# Minibinder swaps against a bacterial cupin type-2 domain-containing protein

Target sequence: MTGLPMKLHTLEKAEEKPVSHDPGLKKKLLVPEGVGCVRHISQIVLKPGSSASAHAHDATEVFYCVRGEITFHVNGKPVLFAAGSCLIIEPGEEHAIMEVAVESEMVYMMVTA

Starting binder: ASEAERRARARRRARLERRLMELFEELSKKGSPRDALSVAIQILQVLAALIRIEAEERRDREQ

Here is the predicted structure of the unmutated complex.
């Protein structure tokens, strides 16, 4: 057997954990173990009025918006992140979630060496 | 949802699950973030589609 078996954790059964830099936010581990350069893959639901503090990583972070609309700031510049969009944050780029207009859902991961 | 719609949804789920397995296999062969990025994006897209299917199935059960 090679690679990760196709056992996607359902959202009902996925382990929920606080987001490390903003523990009032909870994420779910859809793919709890890393594969190659990719760390565990997470899902999060953000309610209207949610925000997340600015921070940066030394790895690439990739977000995909499943539904809704989230305004990020990337290096201080607003970026509209709507359903069907992919947002790539390069190492060192400061980013924050500034506004969540409607209940939104995204999946994301870090890509590391 | 009708029985035909449920069967079509199940077939779509199965195709997406097979694609996801293929993408993870491709990912395991990548040695750098740059090389892995396209595959990683495709994985997120497939996961998003599966999440949408799960939501449809949940709504269908709750009727």
């Amino acid at each position: 057997m090679t690679g990760l078996p196709m056992k996607l954790h359902t959202l009902e059964k996925a382990e929920e954990k606080p987001v490390s830099h903003d523990p009032g936010l909870k994420k779910k581990l859809l793919v709890p173990e890393g594969v190659g350069c990719v760390r565990h893959i997470s899902q999060i639901v953000l309610k209207p009025g949610s925000s997340a503090s600015a921070h940066a990583h030394d790895a690439t972070e990739v977000f995909y918006c499943v539904r809704g609309e989230i305004t990020f700031h990337v290096n201080g510049k607003p970026v509209l992140f709507a359903a069907g969009s992919c947002l790539i944050i390069e190492p060192g780029e400061e980013h924050a979630i500034m506004e969540v207009a409607v209940e939104s859902e995204m999946v994301y991961m870090m890509v590391t060496a | 949802a009708s029985e035909a719609e449920r069967r079509a949804r199940a077939r779509r789920r199965a195709r997406l699950e097979r694609r996801l397995m293929e993408l993870f296999e491709e990912l395991s062969k990548k040695g750098s973030p740059r090389d892995a990025l396209s595959v990683a994006i495709q994985i997120l897209q497939v996961l998003a589609a599966l999440i949408r299917i799960e939501a449809e199935e949940r709504r269908d059960r709750e009727q």

All structures and binding changes described here come from computational prediction, and none is measured.

## A40->S/I41->P

Carrying A40->S/I41->P, the binder is predicted to bind more weakly than the starting design, which remains the incumbent. S40 keeps the contact with target M109 and adds V62, while P41 still meets target C86. These contacts do not explain the loss, although proline may strain the binder's second helix, and serine brings a hydroxyl to a nonpolar patch.

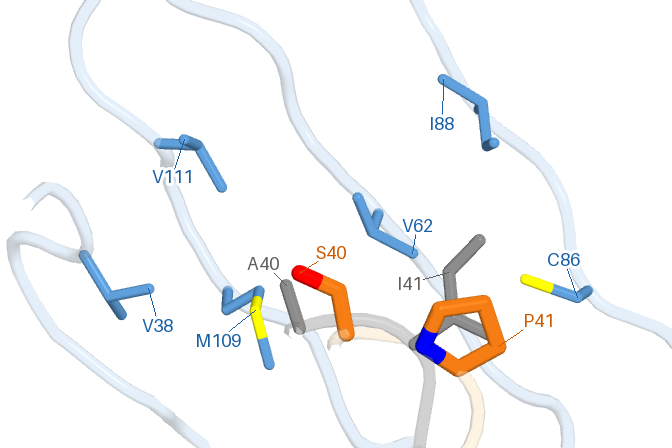
A40->S/I41->P near target V62, C86 and M109, with old side chains gray, new ones orange and target residues blue. Only one of the repeated predictions is pictured each time, with dashes for its possible hydrogen bonds; a bond that most other predictions lack is treated as absent in the text.

## F24->W/E54->M

With F24->W/E54->M in place, the target is predicted to be engaged far less well, and the incumbent stays. W24, in the first helix, retains the phenylalanine's partners, target V31, V35 and I41. E54, in the second helix, lies against target T10 and L11 and hydrogen-bonds to the L11 backbone. M54 loses these contacts and shifts to target L8 and H9, and the salt bridge from binder R61 to target E12 disappears. Position 54 is thus the likelier cause.

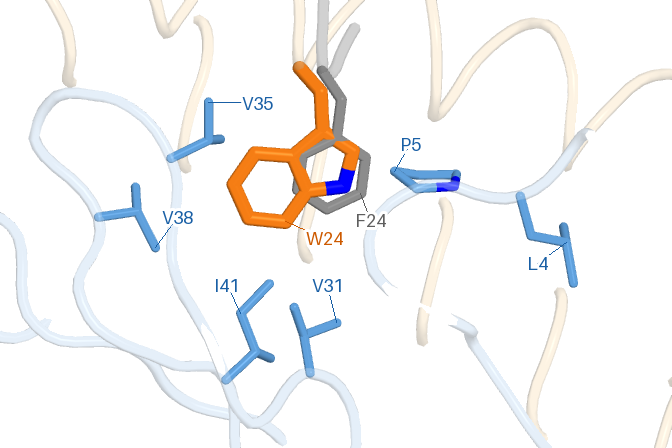
F24->W beside target V31, V35 and I41.

## I43->W/E54->Y

The I43->W/E54->Y variant, set against the incumbent, is a far weaker binder in the model and is dropped. W43 leaves target M109 for L8 and I41, while binder F24 and L47 lose their hold on that isoleucine, perhaps through crowding. Y54 finds no stable partner, so the backbone hydrogen bond is again missing.

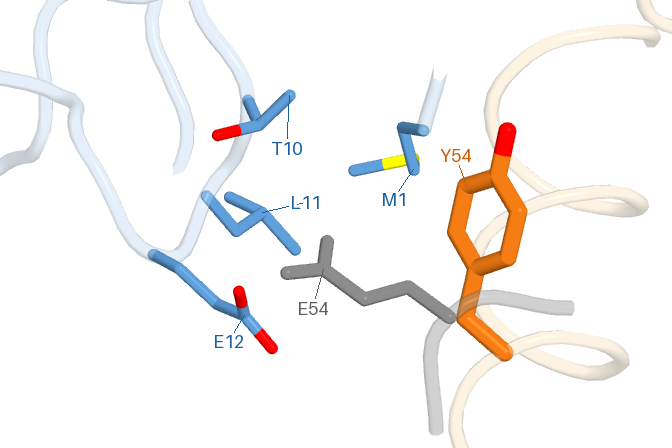
E54->Y near target T10, L11 and E12.

## E25->K/E54->F

For E25->K/E54->F, the predicted result is a large loss of affinity, and neither swap is kept. Binder position 25 has no lasting target contact before or after. F54 forfeits the glutamate's contacts without forming others, which suggests that an aromatic ring cannot replace a carboxylate beside this target loop.

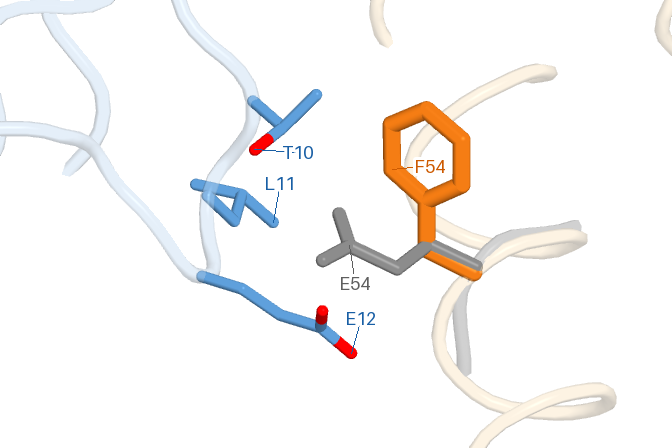
E54->F near target T10, L11 and E12.

## M21->Q/S28->K

Computed against the incumbent, M21->Q/S28->K improves binding and becomes the new incumbent. Both swaps lie in the first helix. Q21 gives up the methionine's contact with target M6 and only grazes G3, L4 and P5. K28 rests on target V35, which serine scarcely reaches. The lysine's long aliphatic stem may help, but neither swap is tested alone.

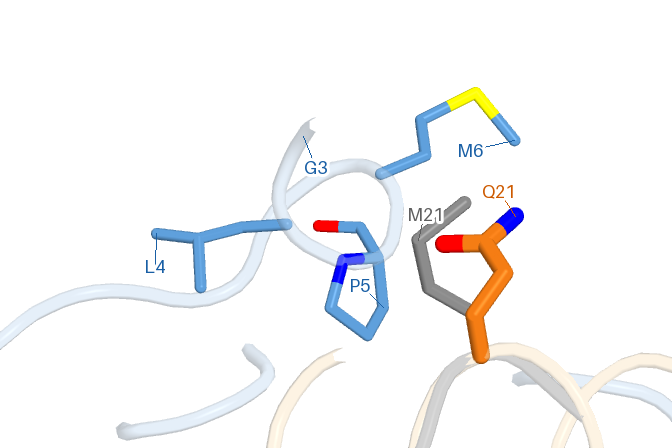
M21->Q beside target G3, L4, P5 and M6.

## A40->F/R52->E

Relative to the incumbent, A40->F/R52->E probably binds about the same and is not adopted. Where alanine touches only target M109, F40 also covers C37, V38, V62 and V111. E52 loses the arginine's packing and backbone hydrogen bond with target V66, and places a negative charge near target E105. A gain at one position may offset a loss at the other.

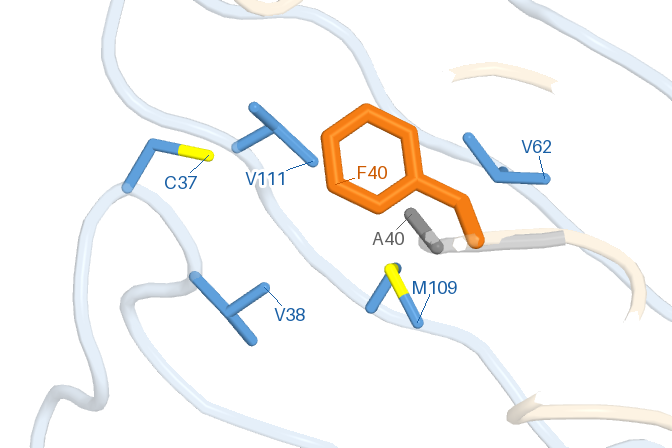
A40->F among target C37, V38, V62, M109 and V111.

## K28->F/P33->A

Carrying K28->F/P33->A, the binder is expected to bind far more weakly, so the incumbent stands. F28 moves from target V35 to T2 and G3, and binder L27 also loses V35. A33 keeps target V111 but exchanges the proline's packing on T112 and A113 for a backbone hydrogen bond to A113. Either the uncovered V35 or the loss of a rigid residue at the start of the second helix could be responsible.

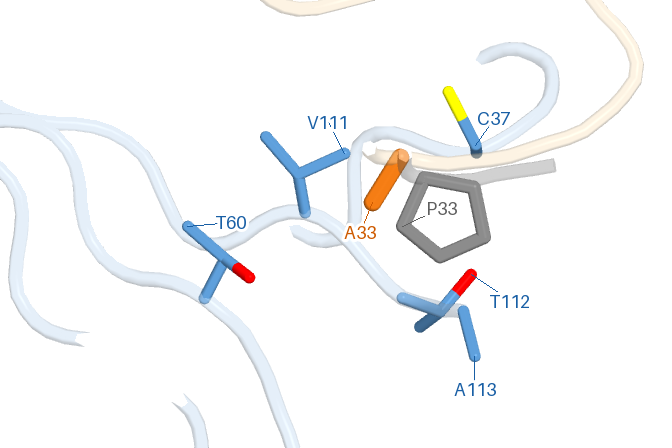
P33->A near target V111, T112 and A113.

## D35->E/A40->M

With D35->E/A40->M in place, the model has the target engaged better, and both swaps are carried forward. Binder position 35 makes no persistent contact in either form. M40 reaches beyond target M109 to V38 and V111, plausibly filling nonpolar space that alanine leaves open, though its contribution is not isolated. The gain comes even though binder P33 loses target T112 and A113.

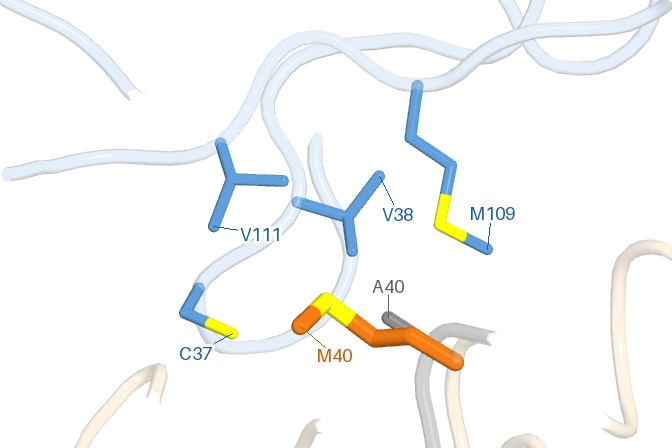
A40->M among target C37, V38, M109 and V111.

## L20->Y/F24->A

The L20->Y/F24->A variant is predicted to be a stronger binder than the incumbent and replaces it. Y20 keeps the leucine's contact with target L8, adds packing on M6 and hydrogen-bonds to the M6 backbone. A24 relinquishes target V35 and I41 and sits against P5 and M6. Binder E25 and L27 also pick up target P5 and M6, respectively. Removing the ring at 24 may let the target's N-terminal segment settle along the first helix, where tyrosine can secure it.

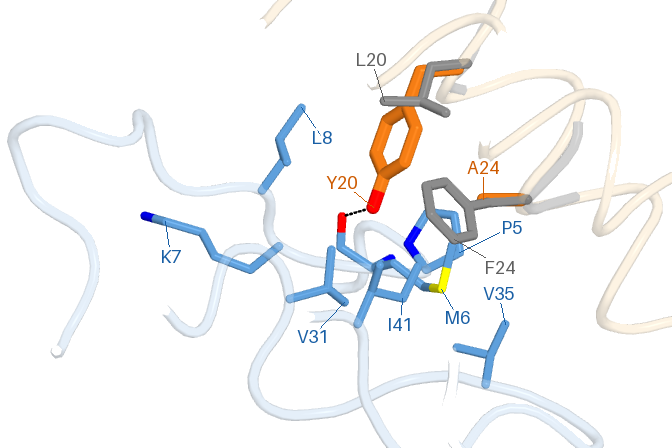
L20->Y/F24->A near target P5, M6, L8, V35 and I41.

## E25->K/R52->K

For E25->K/R52->K, predicted affinity is roughly unchanged, and the incumbent is retained. K25 lies on target P5 as the glutamate does. K52 still leans on target V66 but lacks the arginine's backbone hydrogen bond, which therefore appears dispensable in this setting.

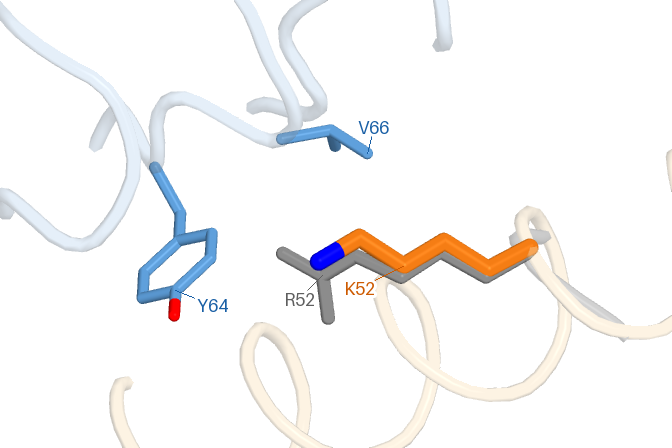
R52->K beside target Y64 and V66.

## I51->F/E54->I

Computed against the incumbent, I51->F/E54->I is strongly unfavorable for binding and is discarded. In the incumbent, I51 sits between target L11 and V66, and E54 hydrogen-bonds to the backbone of target L11 and E12. The variant cannot be placed reliably, so its contacts are unknown. Isoleucine's side chain cannot form those bonds, and phenylalanine may be too bulky at 51.

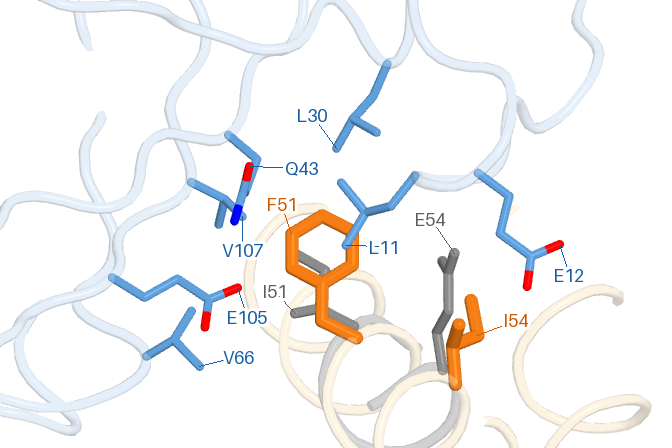
I51->F/E54->I near target L11, E12 and V66.

## L27->D/L44->F

Relative to the incumbent, L27->D/L44->F probably binds far worse and is not kept. The original L27 touches target M6, V35 and V38, and L44 nestles against the target strands at V62, Y64, V107, Y108 and M109. No dependable arrangement emerges for the variant. A charge among nonpolar residues and a ring in a leucine-sized space are both plausible causes.

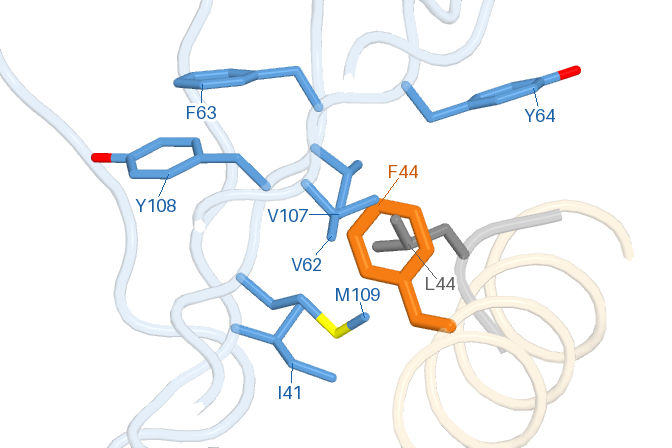
L44->F among target V62, Y64, V107, Y108 and M109.

## E25->L/L50->M

Carrying E25->L/L50->M, the binder is probably no different in strength from the incumbent, which stays. L25 preserves the contact with target P5, although binder K28 loses it. M50 meets target L8 more fully than leucine does. Extra nonpolar contact at these positions seems to add little.

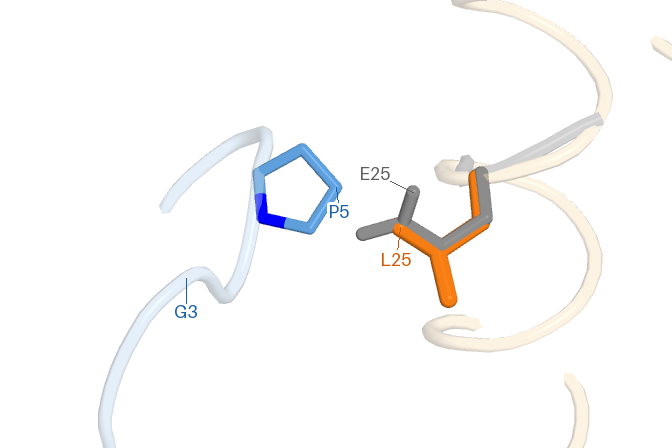
E25->L beside target G3 and P5.

## K28->S/E56->A

With K28->S/E56->A in place, the target is predicted to be engaged about equally well, and the incumbent is unchanged. S28 keeps target V35 but not P5, which binder A24 and E25 also lose. Neither residue at binder position 56 holds a target contact. Lysine at 28 thus appears unnecessary here, which cautions against crediting it for the earlier gain.

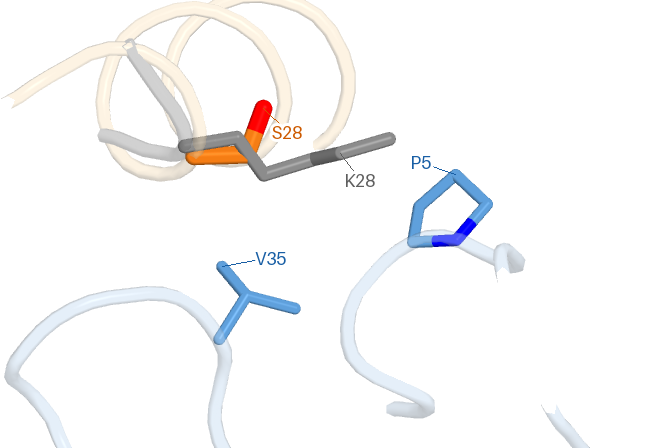
K28->S near target P5 and V35.

## L27->R/P33->V

The L27->R/P33->V variant, set against the incumbent, is a much weaker binder by prediction and is set aside. R27 loses the leucine's packing on target M6, V35 and V38, merely brushing C37 and V38. V33 only skims target T60, V111 and T112, whereas proline rests on C37 and V111. Binder M40 also loses target V38. The nonpolar cluster seems to loosen, but either swap could be the cause.

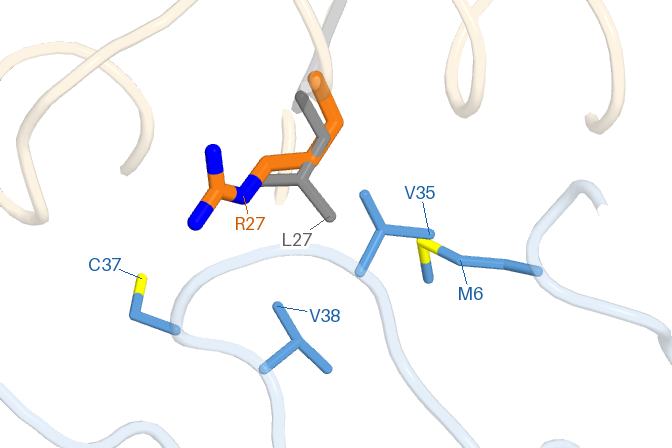
L27->R near target M6, V35, C37 and V38.

## E25->D/S32->E

For E25->D/S32->E, predicted affinity is on a par with the incumbent's, and neither swap is taken up. The shorter D25 no longer reaches target P5, and binder A24 loses it too. E32, in the loop between the binder's helices, makes only the glancing contact with target C37 that serine does. Contact with P5 again looks optional.

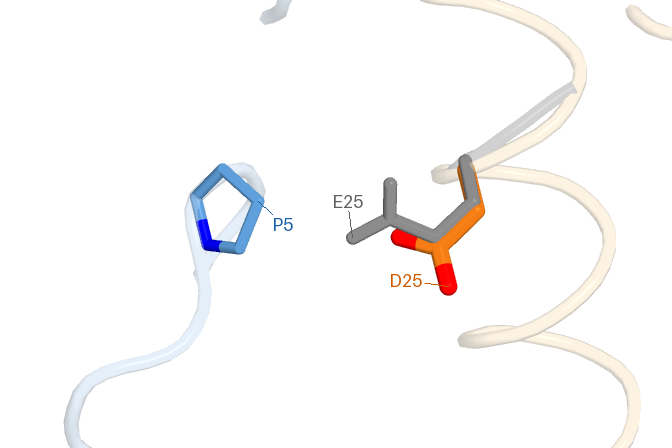
E25->D near target P5.

## Final design and what the predictions favor

The best design combines M21->Q/S28->K, D35->E/A40->M and L20->Y/F24->A, and is predicted to bind far better than the starting binder, with a confidently modelled interface.

Final binder: ASEAERRARARRRARLERRYQELAEELKKKGSPREALSVMIQILQVLAALIRIEAEERRDREQ

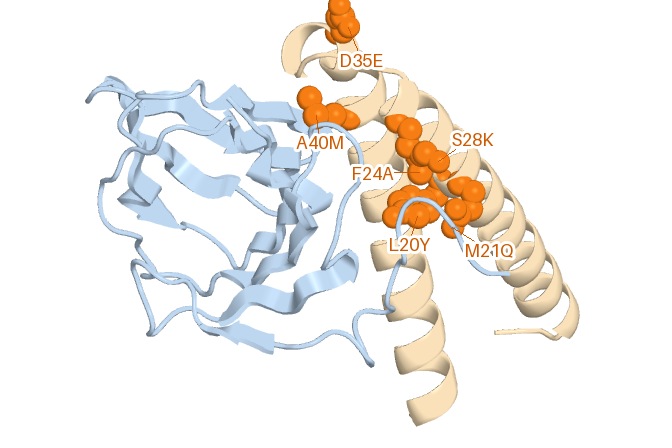
The final complex, with the target pale blue, the binder pale orange and side chains that differ from the start as orange spheres.

The predictions favor a largely nonpolar face with hydrogen bonds to the target backbone near its ends. On the binder's second helix, L44 lies on the target strands, flanked by L37, I41, I43, L47, A48 and I51, while methionine at 40 covers target V38, M109 and V111. On the first helix, they favor tyrosine at 20 paired with a small residue at 24 along target M6, and leucine at 27 against target V35 and V38. Glutamate at binder 54 appears worth keeping for its backbone hydrogen bonds, despite the nearby charge of target E12, which pairs with binder R61. Every variant replacing E54 is predicted to bind far worse, as is every variant replacing binder P33.

Because the swaps come in pairs, these preferences remain inferences. The predictions argue against nonpolar or aromatic residues at binder position 54, charge at 27, proline at 41, and possibly aromatic bulk at 28, 43, 44 and 51. Binder positions 25, 32, 50 and 56 appear tolerant of the swaps tried.